Client: The target is a bacterial transcriptional regulator of the HxlR family: MAQTQQTSACACPVTRAAKLLGDHWTLLIVHDLADGCRRFHQLQESTGMSPGVLSGRLRHLEAAGMITRRQYSEIPPRVEYTLTEKGRAVLPIIELLRDYGETWLAEDDELCDGTE

The starting nanobody, numbered sequentially, is: QVQLQESGGGLVQAGGSLRLSCAASGRTFSPPAMGWYRQAPGKEREFVATISYLGRTNYADSVKGRFTISRDNAKNTVYLQMNSLKPEDTAVYYCAAGATYSRDRVREPEAYDYWGQGTQVTVSS

Here is the predicted structure of the unmutated complex.
């Protein structure tokens, strides 16, 4: 018997976008790549993520077609990450989120509790 | 599929000002880098200025302090405000845009995937 469970949440484009973008680590990575390619260490420094979290997020974004990973033949190997066209399409959304945060969410809000 | 269209060139007296514009079209997203190159008759194309999506700028030494690059991400447009123009600024000015922007190679024309047709700037003495 075929399962006819309605996935109406996945039929909504906003819900599909939120499932991809609703992780603030994803938004930080995409924003940091706005100016072009970055190495893993550069992303780690700019985003503040632990290596394990960053590695997992980068694999997820690559699998989703948001970034590309390129390895150059060097010793040690140089690896760079770059936004795809799909990834770059998120940047206007991030600009709107920044505007919203600046207007409505003060730095001393409870959402930013203890972040130093 | 990005198309670049320059405007704002022309003839101006030494000491004068011009403002160049370049609009990128064909896609809904802004390129990581946009900039300006110029080529005088008999010379190689030279770097003038570049600006990243986040607003980081780089200028050739010959124009620093006189030219200002800016961009409007919502319009996918880059501007070059050229003040205190000199006869040696006479050239065809080309707009450039790059998808593979790198801060280490920002001045290299190979970093830019798309080029405009150019606009003539002539500075008379």

Consultant: Every structure and binding outcome here is a prediction from a modelled interface, not a measurement.

Client: For the first step, explain what P32→L in the binder's CDR1 does to binding.

Consultant: It impairs predicted binding. Proline rests against target R88, whereas the leucine variant has no reliable placement. A longer, more flexible side chain may fit poorly here.

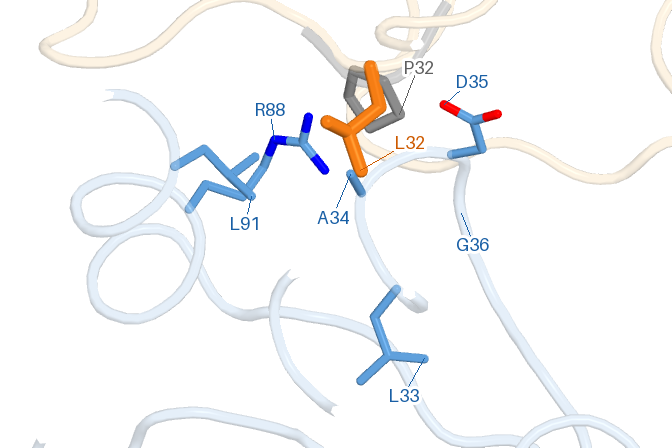
P32→L overlaid on the earlier pose, with the old side chain gray, the new one orange and target residues, including D35 and R88, blue. The close-ups each come from a single predicted structure, whose polar contacts are dashed; some don't hold up in repeat predictions, and the text doesn't count them.

Client: True or false: F29→Y and P32→L in CDR1, with E108→S in CDR3, boost affinity.

Consultant: False; predicted affinity falls. Binder F29 originally touches target E85 and R88, while binder E108 has no steady partner. The variant's placement is uncertain, and P32→L alone could account for the decline.

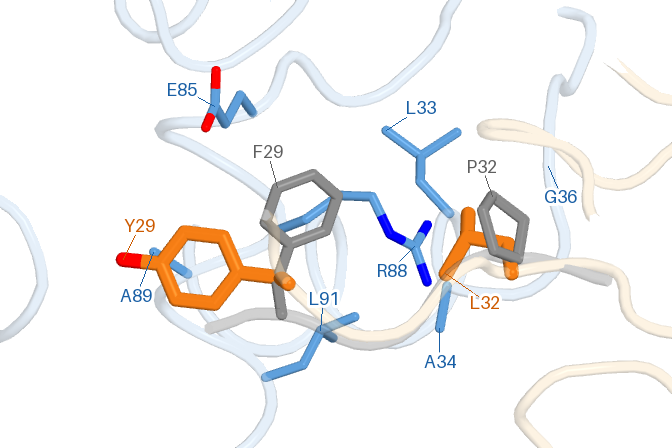
F29→Y and P32→L overlaid on the earlier pose, near target E85 and R88.

Client: What do you expect S102→D in CDR3 to do to binding strength?

Consultant: Probably nothing, by the prediction. Serine grazes target C37; aspartate meets target R38 but also nears the negative E80. The binder shifts, gaining contacts with target I94 and R98 while losing a hydrogen bond to R88, so the effects may cancel. The start remains the running best.

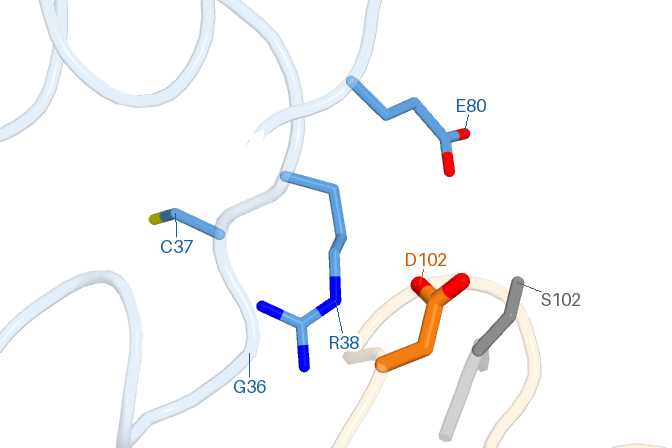
S102→D beside target C37, R38 and E80.

Client: Explain what P32→Y does together with Y53→D and L54→Y in CDR2.

Consultant: They greatly impair predicted binding. Originally, binder Y53 touches target A34, L91 and E95, and binder L54 touches target H31, A34 and D35. No dependable pose emerges afterward. Aspartate may be repelled by this acidic neighborhood, but no replacement is isolated.

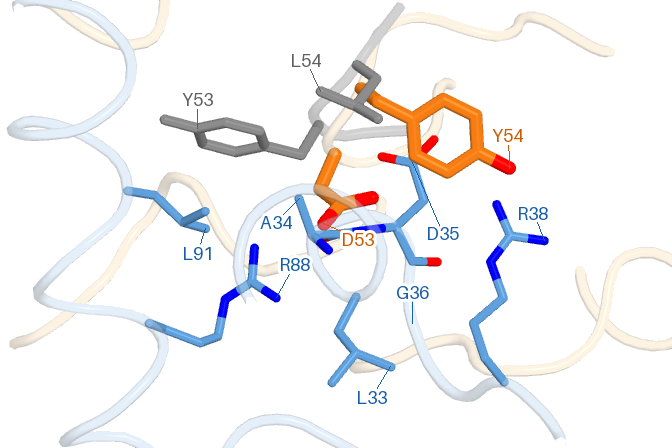
Y53→D and L54→Y overlaid on the earlier pose, near target A34, D35 and L91.

Client: True or false: T28→N and S30→I in CDR1, with V106→P in CDR3, raise affinity.

Consultant: True, predicted affinity rises, and all three enter the running best. Binder N28 hydrogen-bonds to target E85, where threonine has no lasting contact. Binder I30 keeps serine's backbone bond to target R88 and adds nonpolar contact with P92, although binder F29 loses its contacts. Neither residue at binder position 106 steadily touches the target. The CDR1 contacts plausibly help, but the credit belongs to the set.

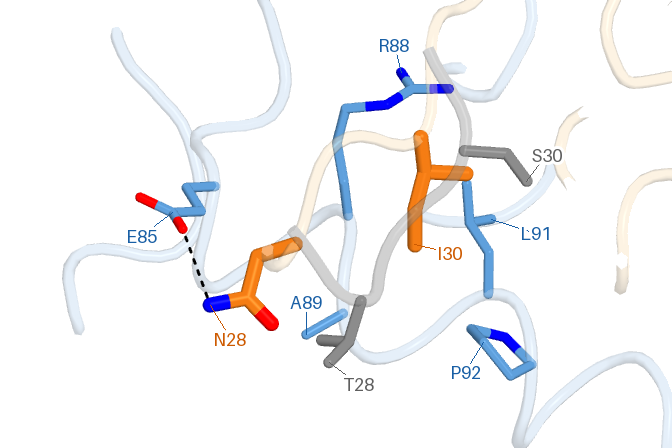
T28→N and S30→I beside target E85, R88 and P92.

Client: What do you expect from I30→G, P32→L and Y53→F together?

Consultant: Much weaker predicted binding. Glycine removes the side chain touching target P92, leucine displaces a proline nestled against target D35, G36 and R88, and phenylalanine drops tyrosine's hydroxyl. The variant has no trustworthy pose, and the effects cannot be separated.

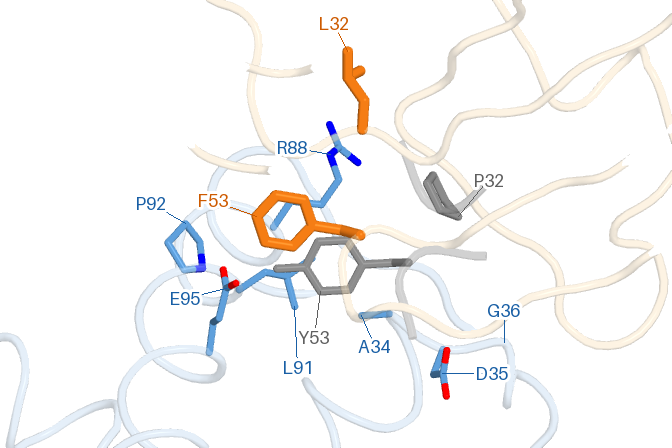
Y53→F and P32→L near target R88, L91 and E95.

Client: Explain what S52→H in CDR2 does.

Consultant: It severely impairs modelled binding. Serine hydrogen-bonds to target D35 at close quarters, and the histidine variant cannot be placed reliably. Its ring is probably too bulky for that space.

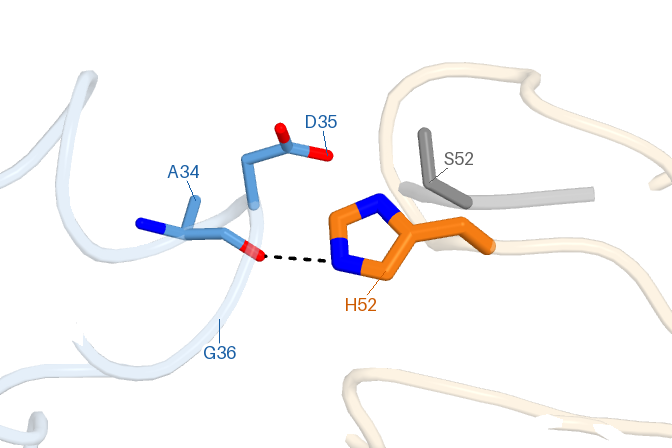
S52→H beside target A34, D35 and G36.

Client: True or false: N28→Y boosts affinity.

Consultant: False; predicted affinity stays about level, so asparagine remains. Tyrosine gives up the hydrogen bond to target E85 but lies against both E85 and A89, apparently an even trade.

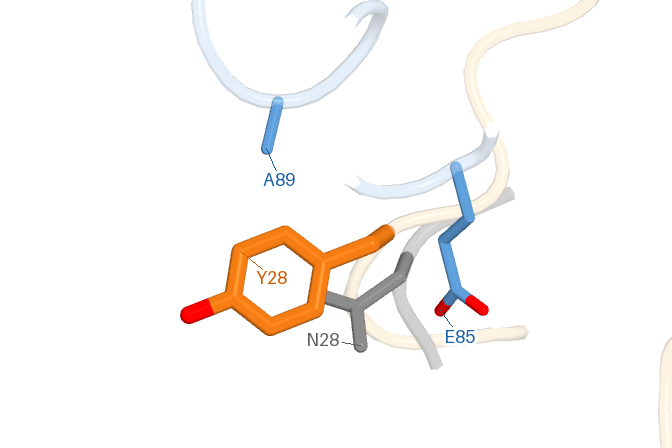
N28→Y beside target E85 and A89.

Client: What should L54→R do to binding strength, if anything?

Consultant: Little change is expected, and leucine stays. Arginine preserves the contacts with target H31, A34 and D35 and adds a salt bridge to D32. The cost of drawing charges out of water may offset that bridge.

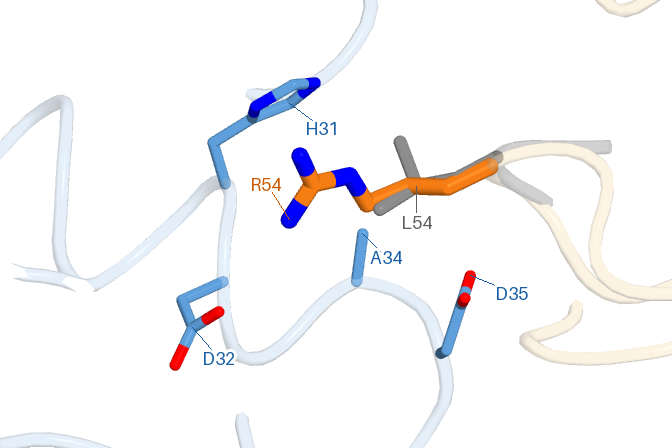
L54→R beside target H31, D32 and D35.

Client: Explain the effect of Y53→I.

Consultant: It sharply impairs predicted binding. Tyrosine lies against target A34 and L91, with its backbone bonded to D35; isoleucine yields no credible pose. Hydrophobic character alone seems insufficient.

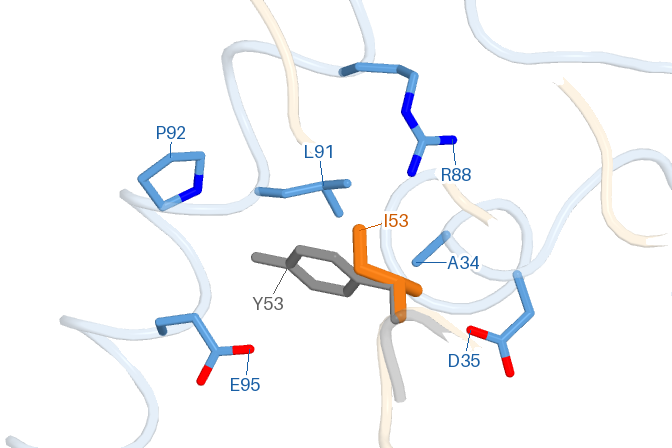
Y53→I overlaid on the earlier pose, near target A34, L91 and E95.

Client: True or false: Y53→A increases affinity.

Consultant: False; computed affinity drops steeply. Alanine removes the ring spanning target A34 and L91, and the placement again becomes uncertain. The broad aromatic surface probably anchors this loop.

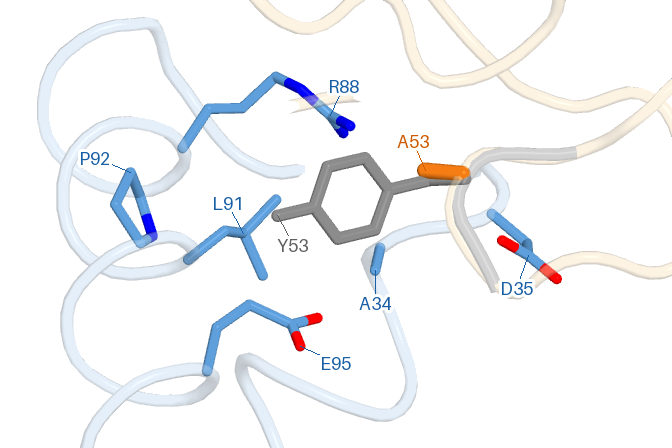
Y53→A overlaid on the earlier pose, near target A34 and L91.

Client: What do you expect from S102→D on the current running best?

Consultant: Stronger predicted binding, so it carries forward. Aspartate again exchanges a glancing touch on target C37 for contact with the positive R38. As the pose shifts, binder I30 reaches target L91 and the backbone of binder L54 bonds to target R98, while CDR1 loses hydrogen bonds to target E85 and R88. Having isoleucine at binder position 30 may be why the shift pays off at this step.

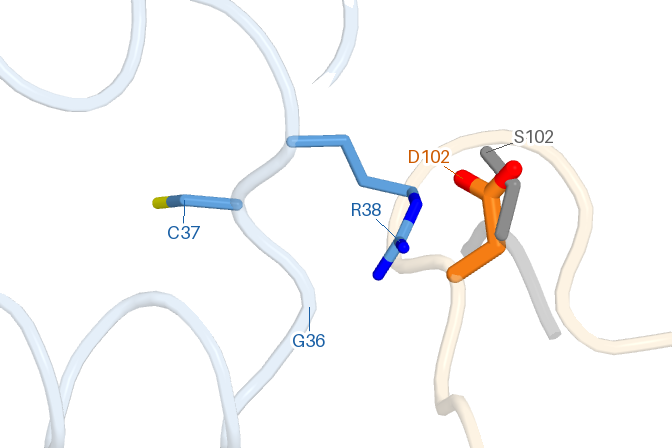
S102→D beside target G36, C37 and R38.

Client: Explain what L54→N does.

Consultant: It impairs predicted binding. Leucine leans on target H31, I94 and R98; asparagine instead hydrogen-bonds to target H31 and D35. The binder moves, and CDR3 loses bonds to target G36 and Q42. The new polar contacts apparently cannot repay those losses.

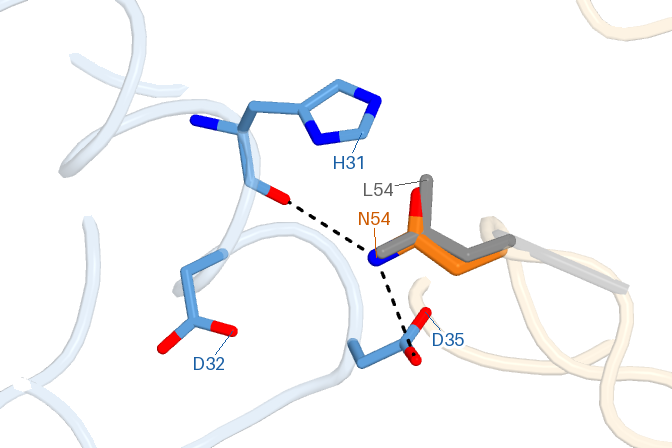
L54→N near target H31, D32 and D35, with the old binder overlaid on the new pose.

Client: True or false: Y53→R improves affinity.

Consultant: False; predicted affinity falls a long way. Tyrosine sits against target L91 and E95, and arginine finds no convincing pose despite complementing the glutamate's charge. A flexible charged chain seems a poor substitute for the ring.

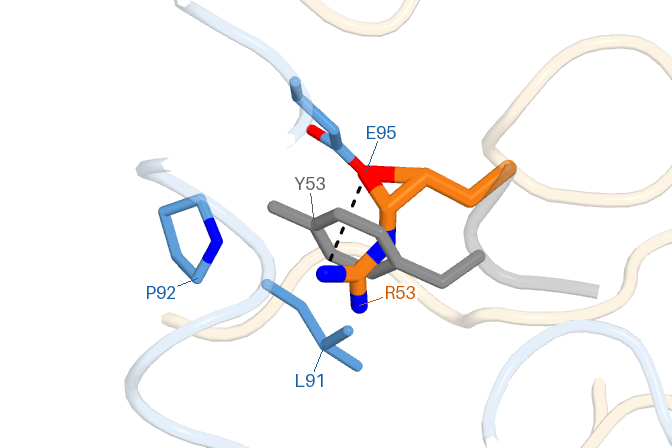
Y53→R beside target L91, P92 and E95.

Client: What would L54→V do to binding strength?

Consultant: Essentially nothing in the prediction, so leucine is kept. Valine holds on to target H31 and touches D35 in place of I94 and R98. A smaller nonpolar side chain appears adequate.

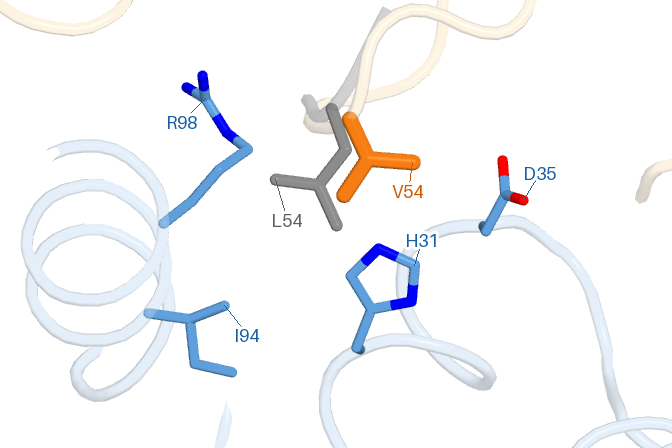
L54→V near target H31, D35, I94 and R98.

Client: Explain what A99→L in CDR3 does.

Consultant: It enhances predicted binding and joins the running best. Alanine scarcely reaches target R88, whereas leucine settles against it, plausibly covering the nonpolar stretch of the arginine side chain.

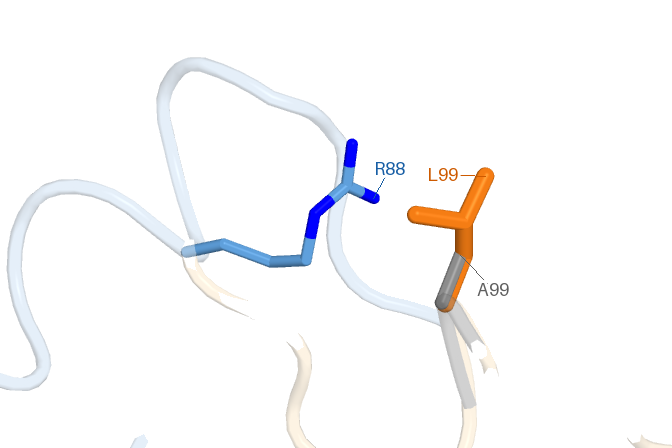
A99→L beside target R88.

Client: True or false: L99→Y boosts affinity.

Consultant: False; modelled affinity is about unchanged, and leucine stays. Tyrosine also rests against target R88. Contacts appear elsewhere with target A34, C37 and Q42, while one with T82 disappears. Either large side chain seems to supply enough reach.

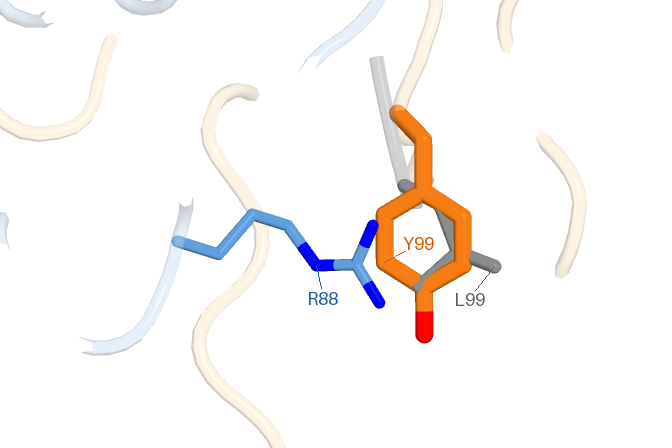
L99→Y beside target R88.

Client: Which design is best overall?

Consultant: The one carrying T28→N, S30→I, A99→L, S102→D and V106→P. Its predicted binding is far better than the start's, with moderate confidence in the interface: QVQLQESGGGLVQAGGSLRLSCAASGRNFIPPAMGWYRQAPGKEREFVATISYLGRTNYADSVKGRFTISRDNAKNTVYLQMNSLKPEDTAVYYCAAGLTYDRDRPREPEAYDYWGQGTQVTVSS

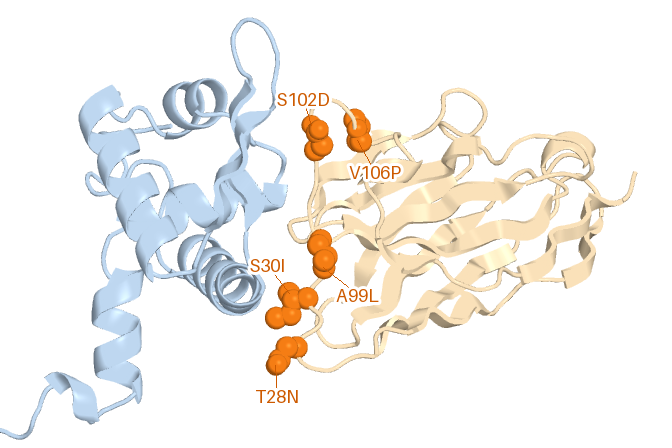
The final complex, with the target pale blue, the binder pale orange and side chains differing from the start as orange spheres.

Client: What does this target want from a binder?

Consultant: The predictions favor a CDR2 with small, polar S52 bonded to target D35, aromatic Y53 against target L91, P92 and E95, and a side chain at 54 that offers nonpolar surface to target H31. Binder R56 and R103 add salt bridges to target D35.

They also favor compact proline at binder position 32 and leucine or tyrosine at 99, both against target R88. Binder I30 covers target A89, L91 and P92, and binder N28 bonds to target E85 in the final model, though their benefit appears only jointly with V106→P. With that trio present, acidic binder D102 is favored beside target R38.

The predictions argue against histidine at binder position 52, leucine at 32, asparagine at 54, and isoleucine, alanine or arginine at 53. An opposite charge nearby is not enough to make a replacement worthwhile.